Interviewer: A phenylalanine sits on the last strand of our target, a TLDc domain-containing protein from Glomeraceae, and an 82-residue minibinder lies against it.

The target sequence is: MFHNKCDNKGATIVVAKIANSESIVGGYNPLQWDASDQDKSTYDSFIYLITDEKNIETAKIGYSNGNKYSIRNFSNRGPGFGGGPNLYRDRKGPWHSSFDNYYSSYPEIDDIPVRFEVDDYEVFQVIKK

The starting binder is: QRDRERREANARALMALAAFGPGRSTEEERRERQRDRERRLRELEEELGLDEEDSEEYEFETLYSSDEDAPPRSVTFRIPRQ

This is the structural model for those sequences.
């Protein structure tokens, strides 16, 4: 389970393969996950979309504007990035991505489906050596 | 300027994970993709001119995978020192 494995592990990056697509979506949390049900602000987080892994330079990256929804620590959900929501995994599996001018922490990335399943997702700990 | 350098470092972390990104494949297909991605990562490091003196090494280690059969994996990547 996401929280059992990922909480309190410092910076992480989420990588999710969109089902029936070549696209990969995810986000970088420079703080850490926890189950506090509290949002955290950071300018250093981003979400991303890769539509062609063989041409990584075409990836779209959207950095947080620093508002209070940058990282969402919902105890009953998977990773959460932004209001609106910009990107999060629901408890039962579907991922959601949408945009709201008032609540969003991240710029709109049009090619991310509003609701999608993934083949799988991984969360990596980012460790400075 | 620091913001630009930070964004570049984050993009490099993303590129490293794209080299090892998730996939649902047979074990042989995974091995071929992994080798290709590792080669691409090394090529990118050369293009960016990263070396030990001007960069910091980062390691990405699997904390969680939604695929119970996926092996834990690790990749290292160098980004410019601030």
């Amino acid at each position: 389970m996401f929280h059992n494995k990922c909480d309190n592990k410092g910076a992480t990056i989420v990588v999710a393969k969109i089902a029936n697509s070549e696209s990969i979506v995810g986000g970088y949390n420079p703080l850490q996950w926890d189950a506090s049900d509290q949002d955290k602000s950071t300018y250093d987080s981003f979400i991303y979309l890769i539509t062609d892994e063989k041409n990584i330079e075409t990836a779209k990256i959207g950095y947080s504007n620093g508002n209070k929804y940058s990282i969402r620590n919902f105890s009953n959900r998977g990773p959460g990035f932004g209001g609106g929501p910009n990107l999060y995994r629901d408890r039962k599996g579907p991922w959601h991505s949408s945009f709201d001018n008032y609540y969003s922490s991240y710029p709109e990335i049009d090619d991310i489906p509003v609701r999608f399943e993934v083949d799988d997702y991984e969360v990596f700990q980012v460790i400075k050596k | 300027q620091r913001d630009r350098e930070r964004r570049e470092a984050n993009a490099r972390a993303l590129m490293a994970l794209a080299a090892f990104g998730p996939g649902r494949s047979t074990e042989e297909e995974r091995r071929e993709r992994q080798r290709d991605r590792e080669r691409r990562l090394r090529e990118l490091e050369e293009e960016l001119g990263l070396d030990e003196e001007d960069s910091e090494e980062y390691e990405f280690e699997t904390l969680y995978s939604s695929d119970e059969d996926a092996p834990p994996r690790s990749v290292t990547f160098r980004i410019p020192r601030q």

How do they meet?

Designer: That residue is target F124. The binder's first strand pairs with that target strand, while its first helix covers a neighbouring hydrophobic patch. All structures here are models, and the effects on binding are computed from them, not measured.

Interviewer: Each variant mutates the baseline, the best binder so far. What about L14V and R40D?

Designer: Predicted binding is about the same, so the baseline stays. On the first helix, V14 trades target I50 and I61 for I13, F46 and Y48, perhaps an even exchange. Binder R40, on the second helix, had little contact to lose.

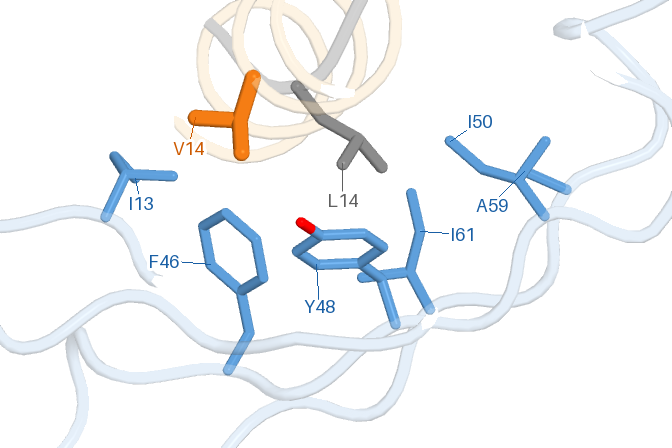
L14V, old side chain gray and new orange, with target I13, F46, Y48, I50 and I61 in blue. Dashes in these pictures mark polar contacts in a single prediction; the text follows the consensus of the predictions, so the two can differ.

Interviewer: R7V, A18V and R73H?

Designer: The modelled interaction hardly changes, and none is kept. Helix residue V7 reaches target Y63, and V18 meets target I24, I50 and E53. Loop residue 73 loses its salt bridge to target E122, possibly offsetting that packing.

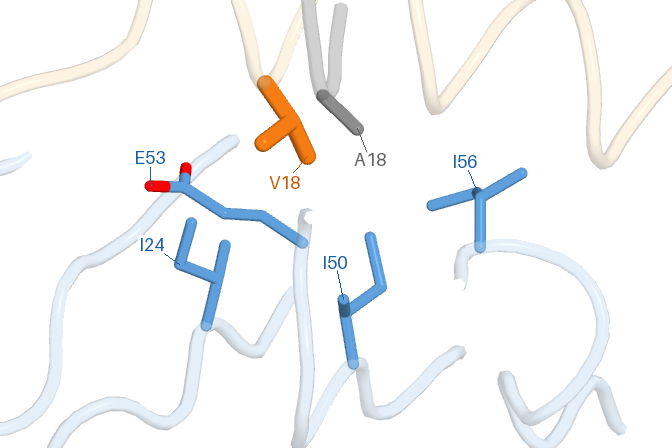
A18V beside target I24, I50, E53 and I56.

Interviewer: L14A with F20G?

Designer: Predicted binding is far stronger, making this the baseline. A14 rests on target I13 and F46, while binder A11 gains target F46 and binder M15 gains target Y48 and I50. Alanine may let the helix settle better, though removing the loop's F20 ring, which only grazed target E122, could also contribute.

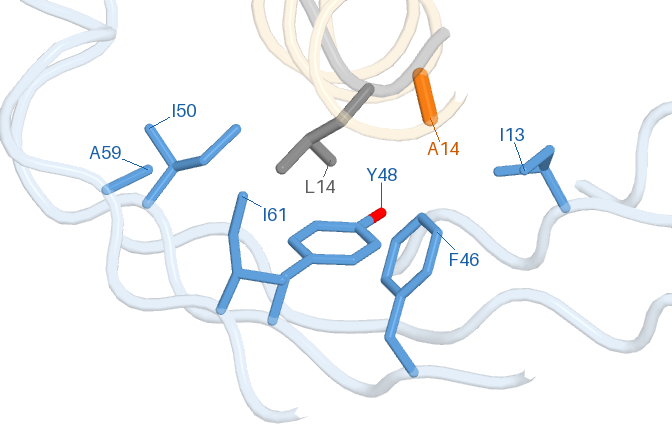
L14A among target I13, F46, Y48 and I50.

Interviewer: Y58L and R73V?

Designer: They are predicted to diminish binding greatly. Strand residue 58 keeps target K128 but loses I127, and V73 touches target F124 instead of bridging to E122. The whole binder shifts, taking A11 and A14 off target F46, so neither mutation can be blamed alone.

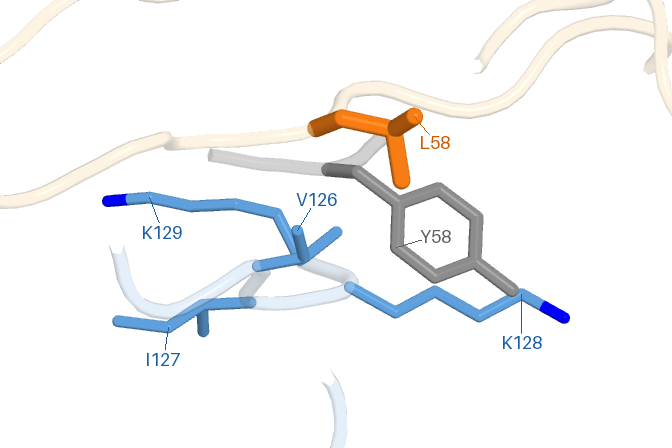
Y58L near target V126, I127 and K128.

Interviewer: What about Y58L with E61Y and T76D?

Designer: The modelled interaction gets stronger, and all three carry forward. D76, on the second strand, forms a salt bridge to target K129 where threonine had no stable contact. L58 lies against target V126 and K128, while Y61 keeps its backbone bond to target Q125 but leaves I127. The charge pair is a plausible contributor, though it isn't isolated.

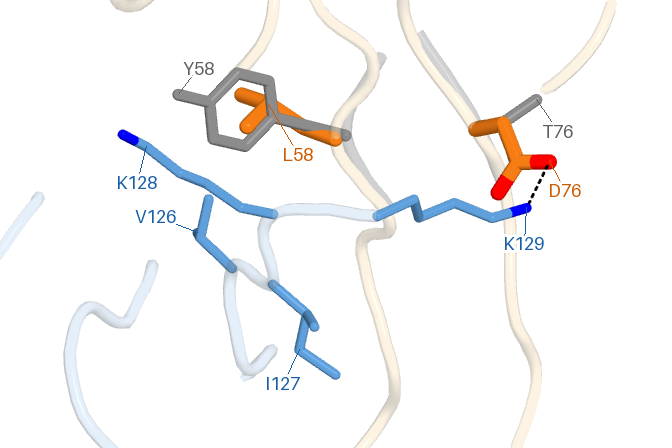
Y58L and T76D with target V126, K128 and K129.

Interviewer: A14M, A19F and D67H?

Designer: Predicted binding is much weaker. M14 reaches further, to target Y28 and V126, but binder A11 loses target I61 and Y63, suggesting that bulk unseats the helix. F19 only brushes target E53, and loop residue H67 gains a backbone hydrogen bond to target D120.

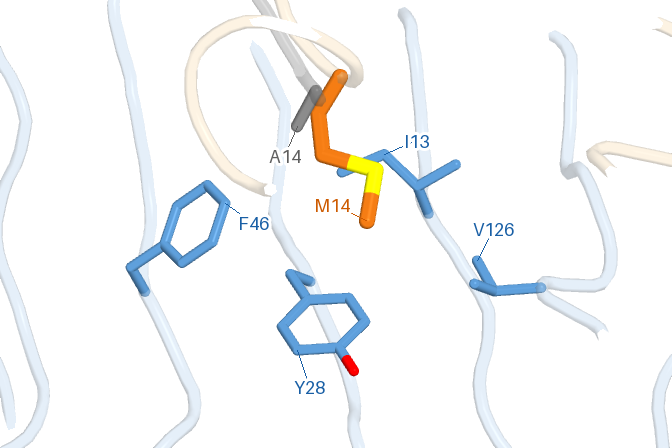
A14M among target I13, Y28, F46 and V126.

Interviewer: Y61E and R73S?

Designer: Binding is predicted to diminish sharply, though no reliable arrangement of the complex emerges. Y61 bonded to target Q125 through its backbone and R73 had no persistent contact, so the old contacts don't explain this.

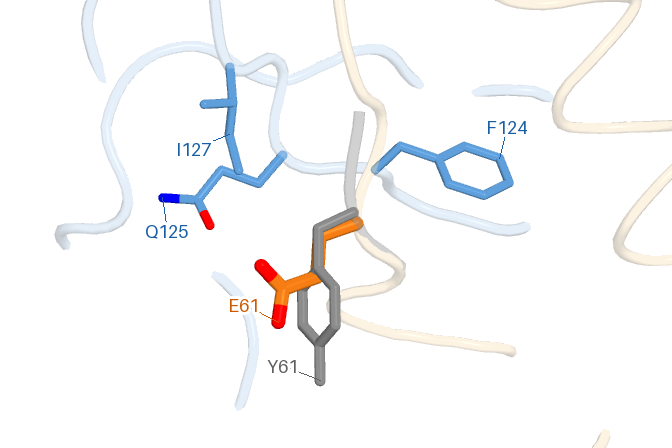
Y61E near target F124, Q125 and I127.

Interviewer: How about L17Y and E59D?

Designer: The modelled interaction gets far weaker. Helix residue 17 keeps target F124 but loses I13. Strand residue D59 retains its backbone bond to target I127 but no longer packs there. Tyrosine may be too bulky, aspartate too short, or both.

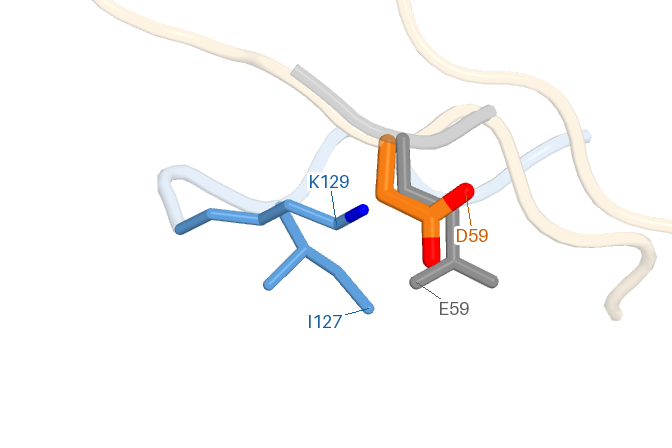
E59D beside target I127 and K129.

Interviewer: A11L, G21V and P22K?

Designer: Predicted binding is weaker. The loop's P22 nestled against target V15, K17, D120, Y121 and E122, whereas lysine merely skims the surface. V21 takes over part of that patch, and L11 loses target Y63. Proline's compact, rigid ring may be hard to replace.

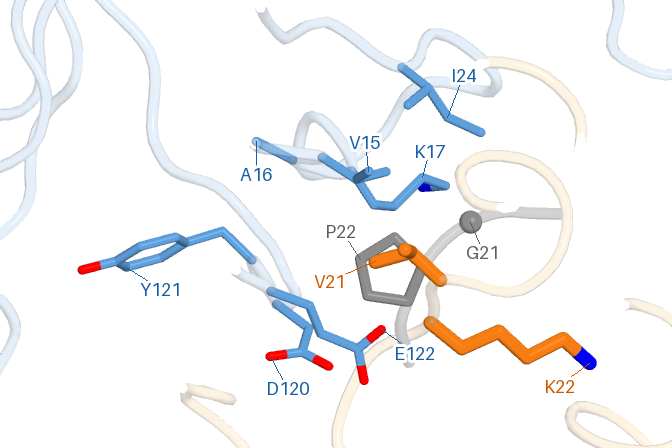
P22K and G21V near target V15, K17, D120, Y121 and E122.

Interviewer: A14S, G20P and Y61E?

Designer: This set is predicted to diminish binding greatly. S14 keeps alanine's partners and E61 keeps the backbone pairing, but P20 loses a backbone hydrogen bond that glycine makes to target E53 in this baseline. Proline has no amide hydrogen to donate, and serine's hydroxyl may suit the hydrophobic patch poorly.

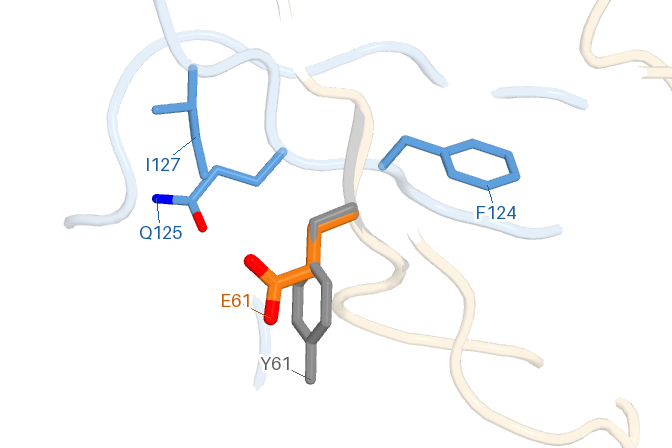
Y61E alongside target F124, Q125 and I127.

Interviewer: And A18M, A19L and R37M?

Designer: The modelled interaction gets much weaker. R37, on the second helix, formed a salt bridge with target E122 and leaned on F124; methionine does neither. Residue 18 moves from target V15 and Y48 to I24, I50 and E53, while L19 stays peripheral. Both the lost charge and the added bulk could matter.

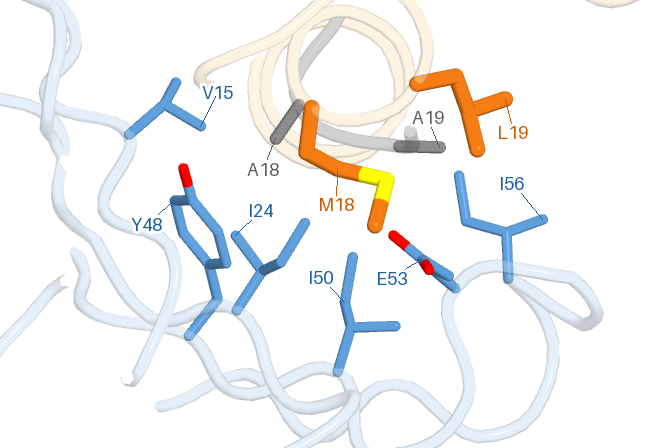
A18M and A19L near target V15, I24, Y48, I50 and E53.

Interviewer: G23S, R37P and E59D?

Designer: Predicted binding is far weaker. Residue 37 again loses target E122 and F124, and proline may distort its helix. D59 again gives up packing against target I127. S23 makes little contact, but its neighbour P22 loses target K17 and Y121.

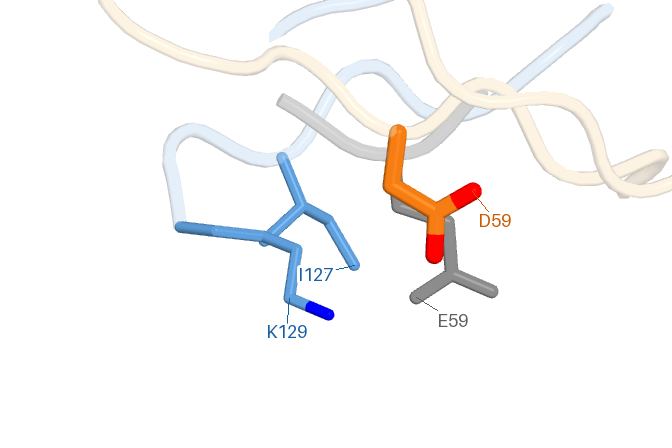
E59D with target I127 and K129.

Interviewer: R7F and S66V?

Designer: They are predicted to diminish binding severely, with no trustworthy placement of the binder, so the new contacts are unknown. R7 lay against target Y63, and loop residue S66 hydrogen-bonded to target D120 and Y121. Valine lacks serine's hydroxyl, which is one possible cause.

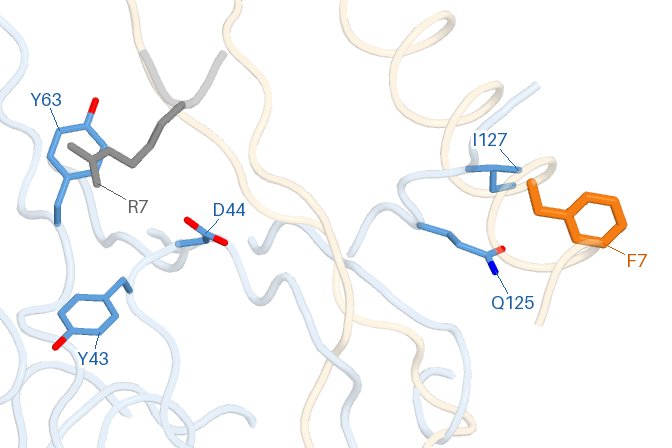
R7F laid onto the baseline's pose, near target Y43, D44 and Y63.

Interviewer: A14I, E57N and F60L?

Designer: The modelled interaction gets far weaker. I14 loses target F46 and binder A11 loses target I61 and Y63, again suggesting crowding under the helix. On the strand, N57 keeps only its backbone bond to target K129, and L60 swaps target I13 for F124.

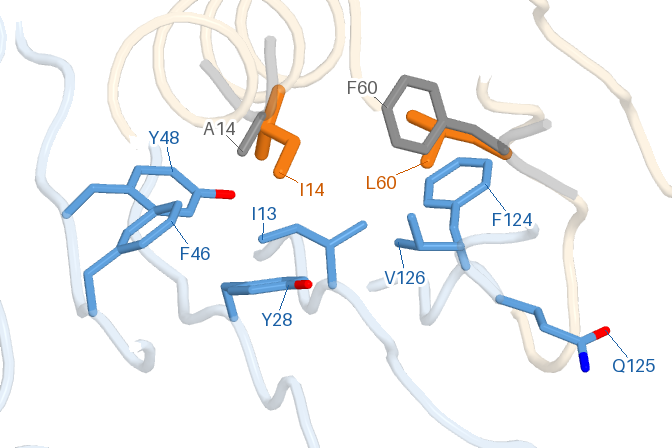
F60L and A14I among target I13, F46, F124 and V126.

Interviewer: A18M with Y61E?

Designer: Predicted binding is much weaker. M18 keeps target V15 and Y48 and adds I24, while E61 preserves the backbone pairing. However, binder N10 loses target Y28 and binder P22 loses target Y121. Methionine may nudge the helix and loop, though these changes hardly explain so large a drop.

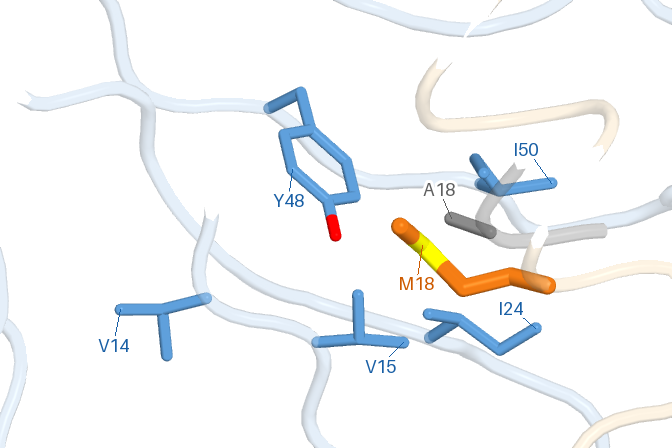
A18M beside target V15, I24 and Y48.

Interviewer: M15L, Y61E and R73V?

Designer: Together they are predicted to boost binding, and they enter the baseline. L15 covers the same target residues as methionine: Y48, I50, A59 and I61. E61 regains packing against target I127, and V73 just grazes target F124. The less flexible leucine may fit better, but no mutation earns the credit alone.

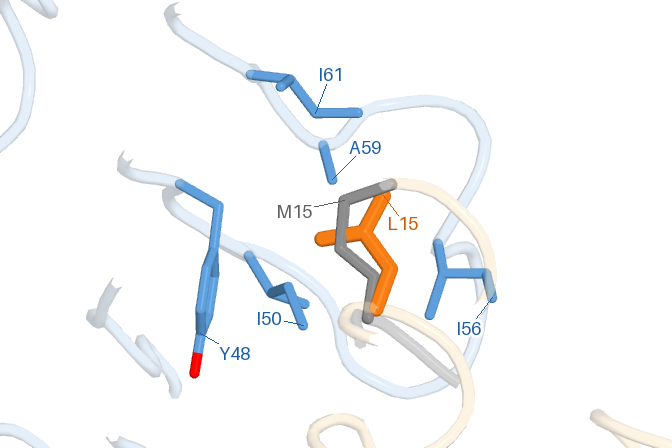
M15L among target Y48, I50, A59 and I61.

Interviewer: Which design is best overall?

Designer: That one, with far stronger predicted binding than the start. It carries L14A, M15L, F20G, Y58L, R73V and T76D, with position 61 back to glutamate.

Its sequence is: QRDRERREANARAALALAAGGPGRSTEEERRERQRDRERRLRELEEELGLDEEDSEELEFETLYSSDEDAPPVSVDFRIPRQ

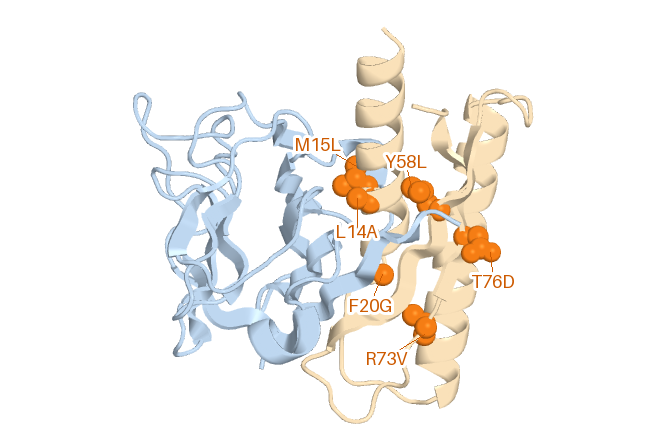
The final complex, target pale blue and binder pale orange, with side chains that differ from the start as orange spheres.

Interviewer: What does this target want from a binder?

Designer: The predictions favor a helix with small residues at 11, 14 and 18 and leucines at 15 and 17, covering the hydrophobic patch around target I13, F46 and Y48. They also favor backbone pairing from binder 57 to 66 along the target's last strand, with hydrophobic L58 and F60 on target V126 and E59 reaching target I127. Around that core, binder P22 and S66 engage target D120 and Y121, an acid at 76 meets target K129, and arginine at 37 appears worth keeping.

They argue against methionine or isoleucine at 14, methionine at 18, aspartate at 59 and proline at 20 or 37. Those are inferences from grouped mutations, and context matters: Y58L, Y61E and R73V each accompany both stronger and weaker predicted binding.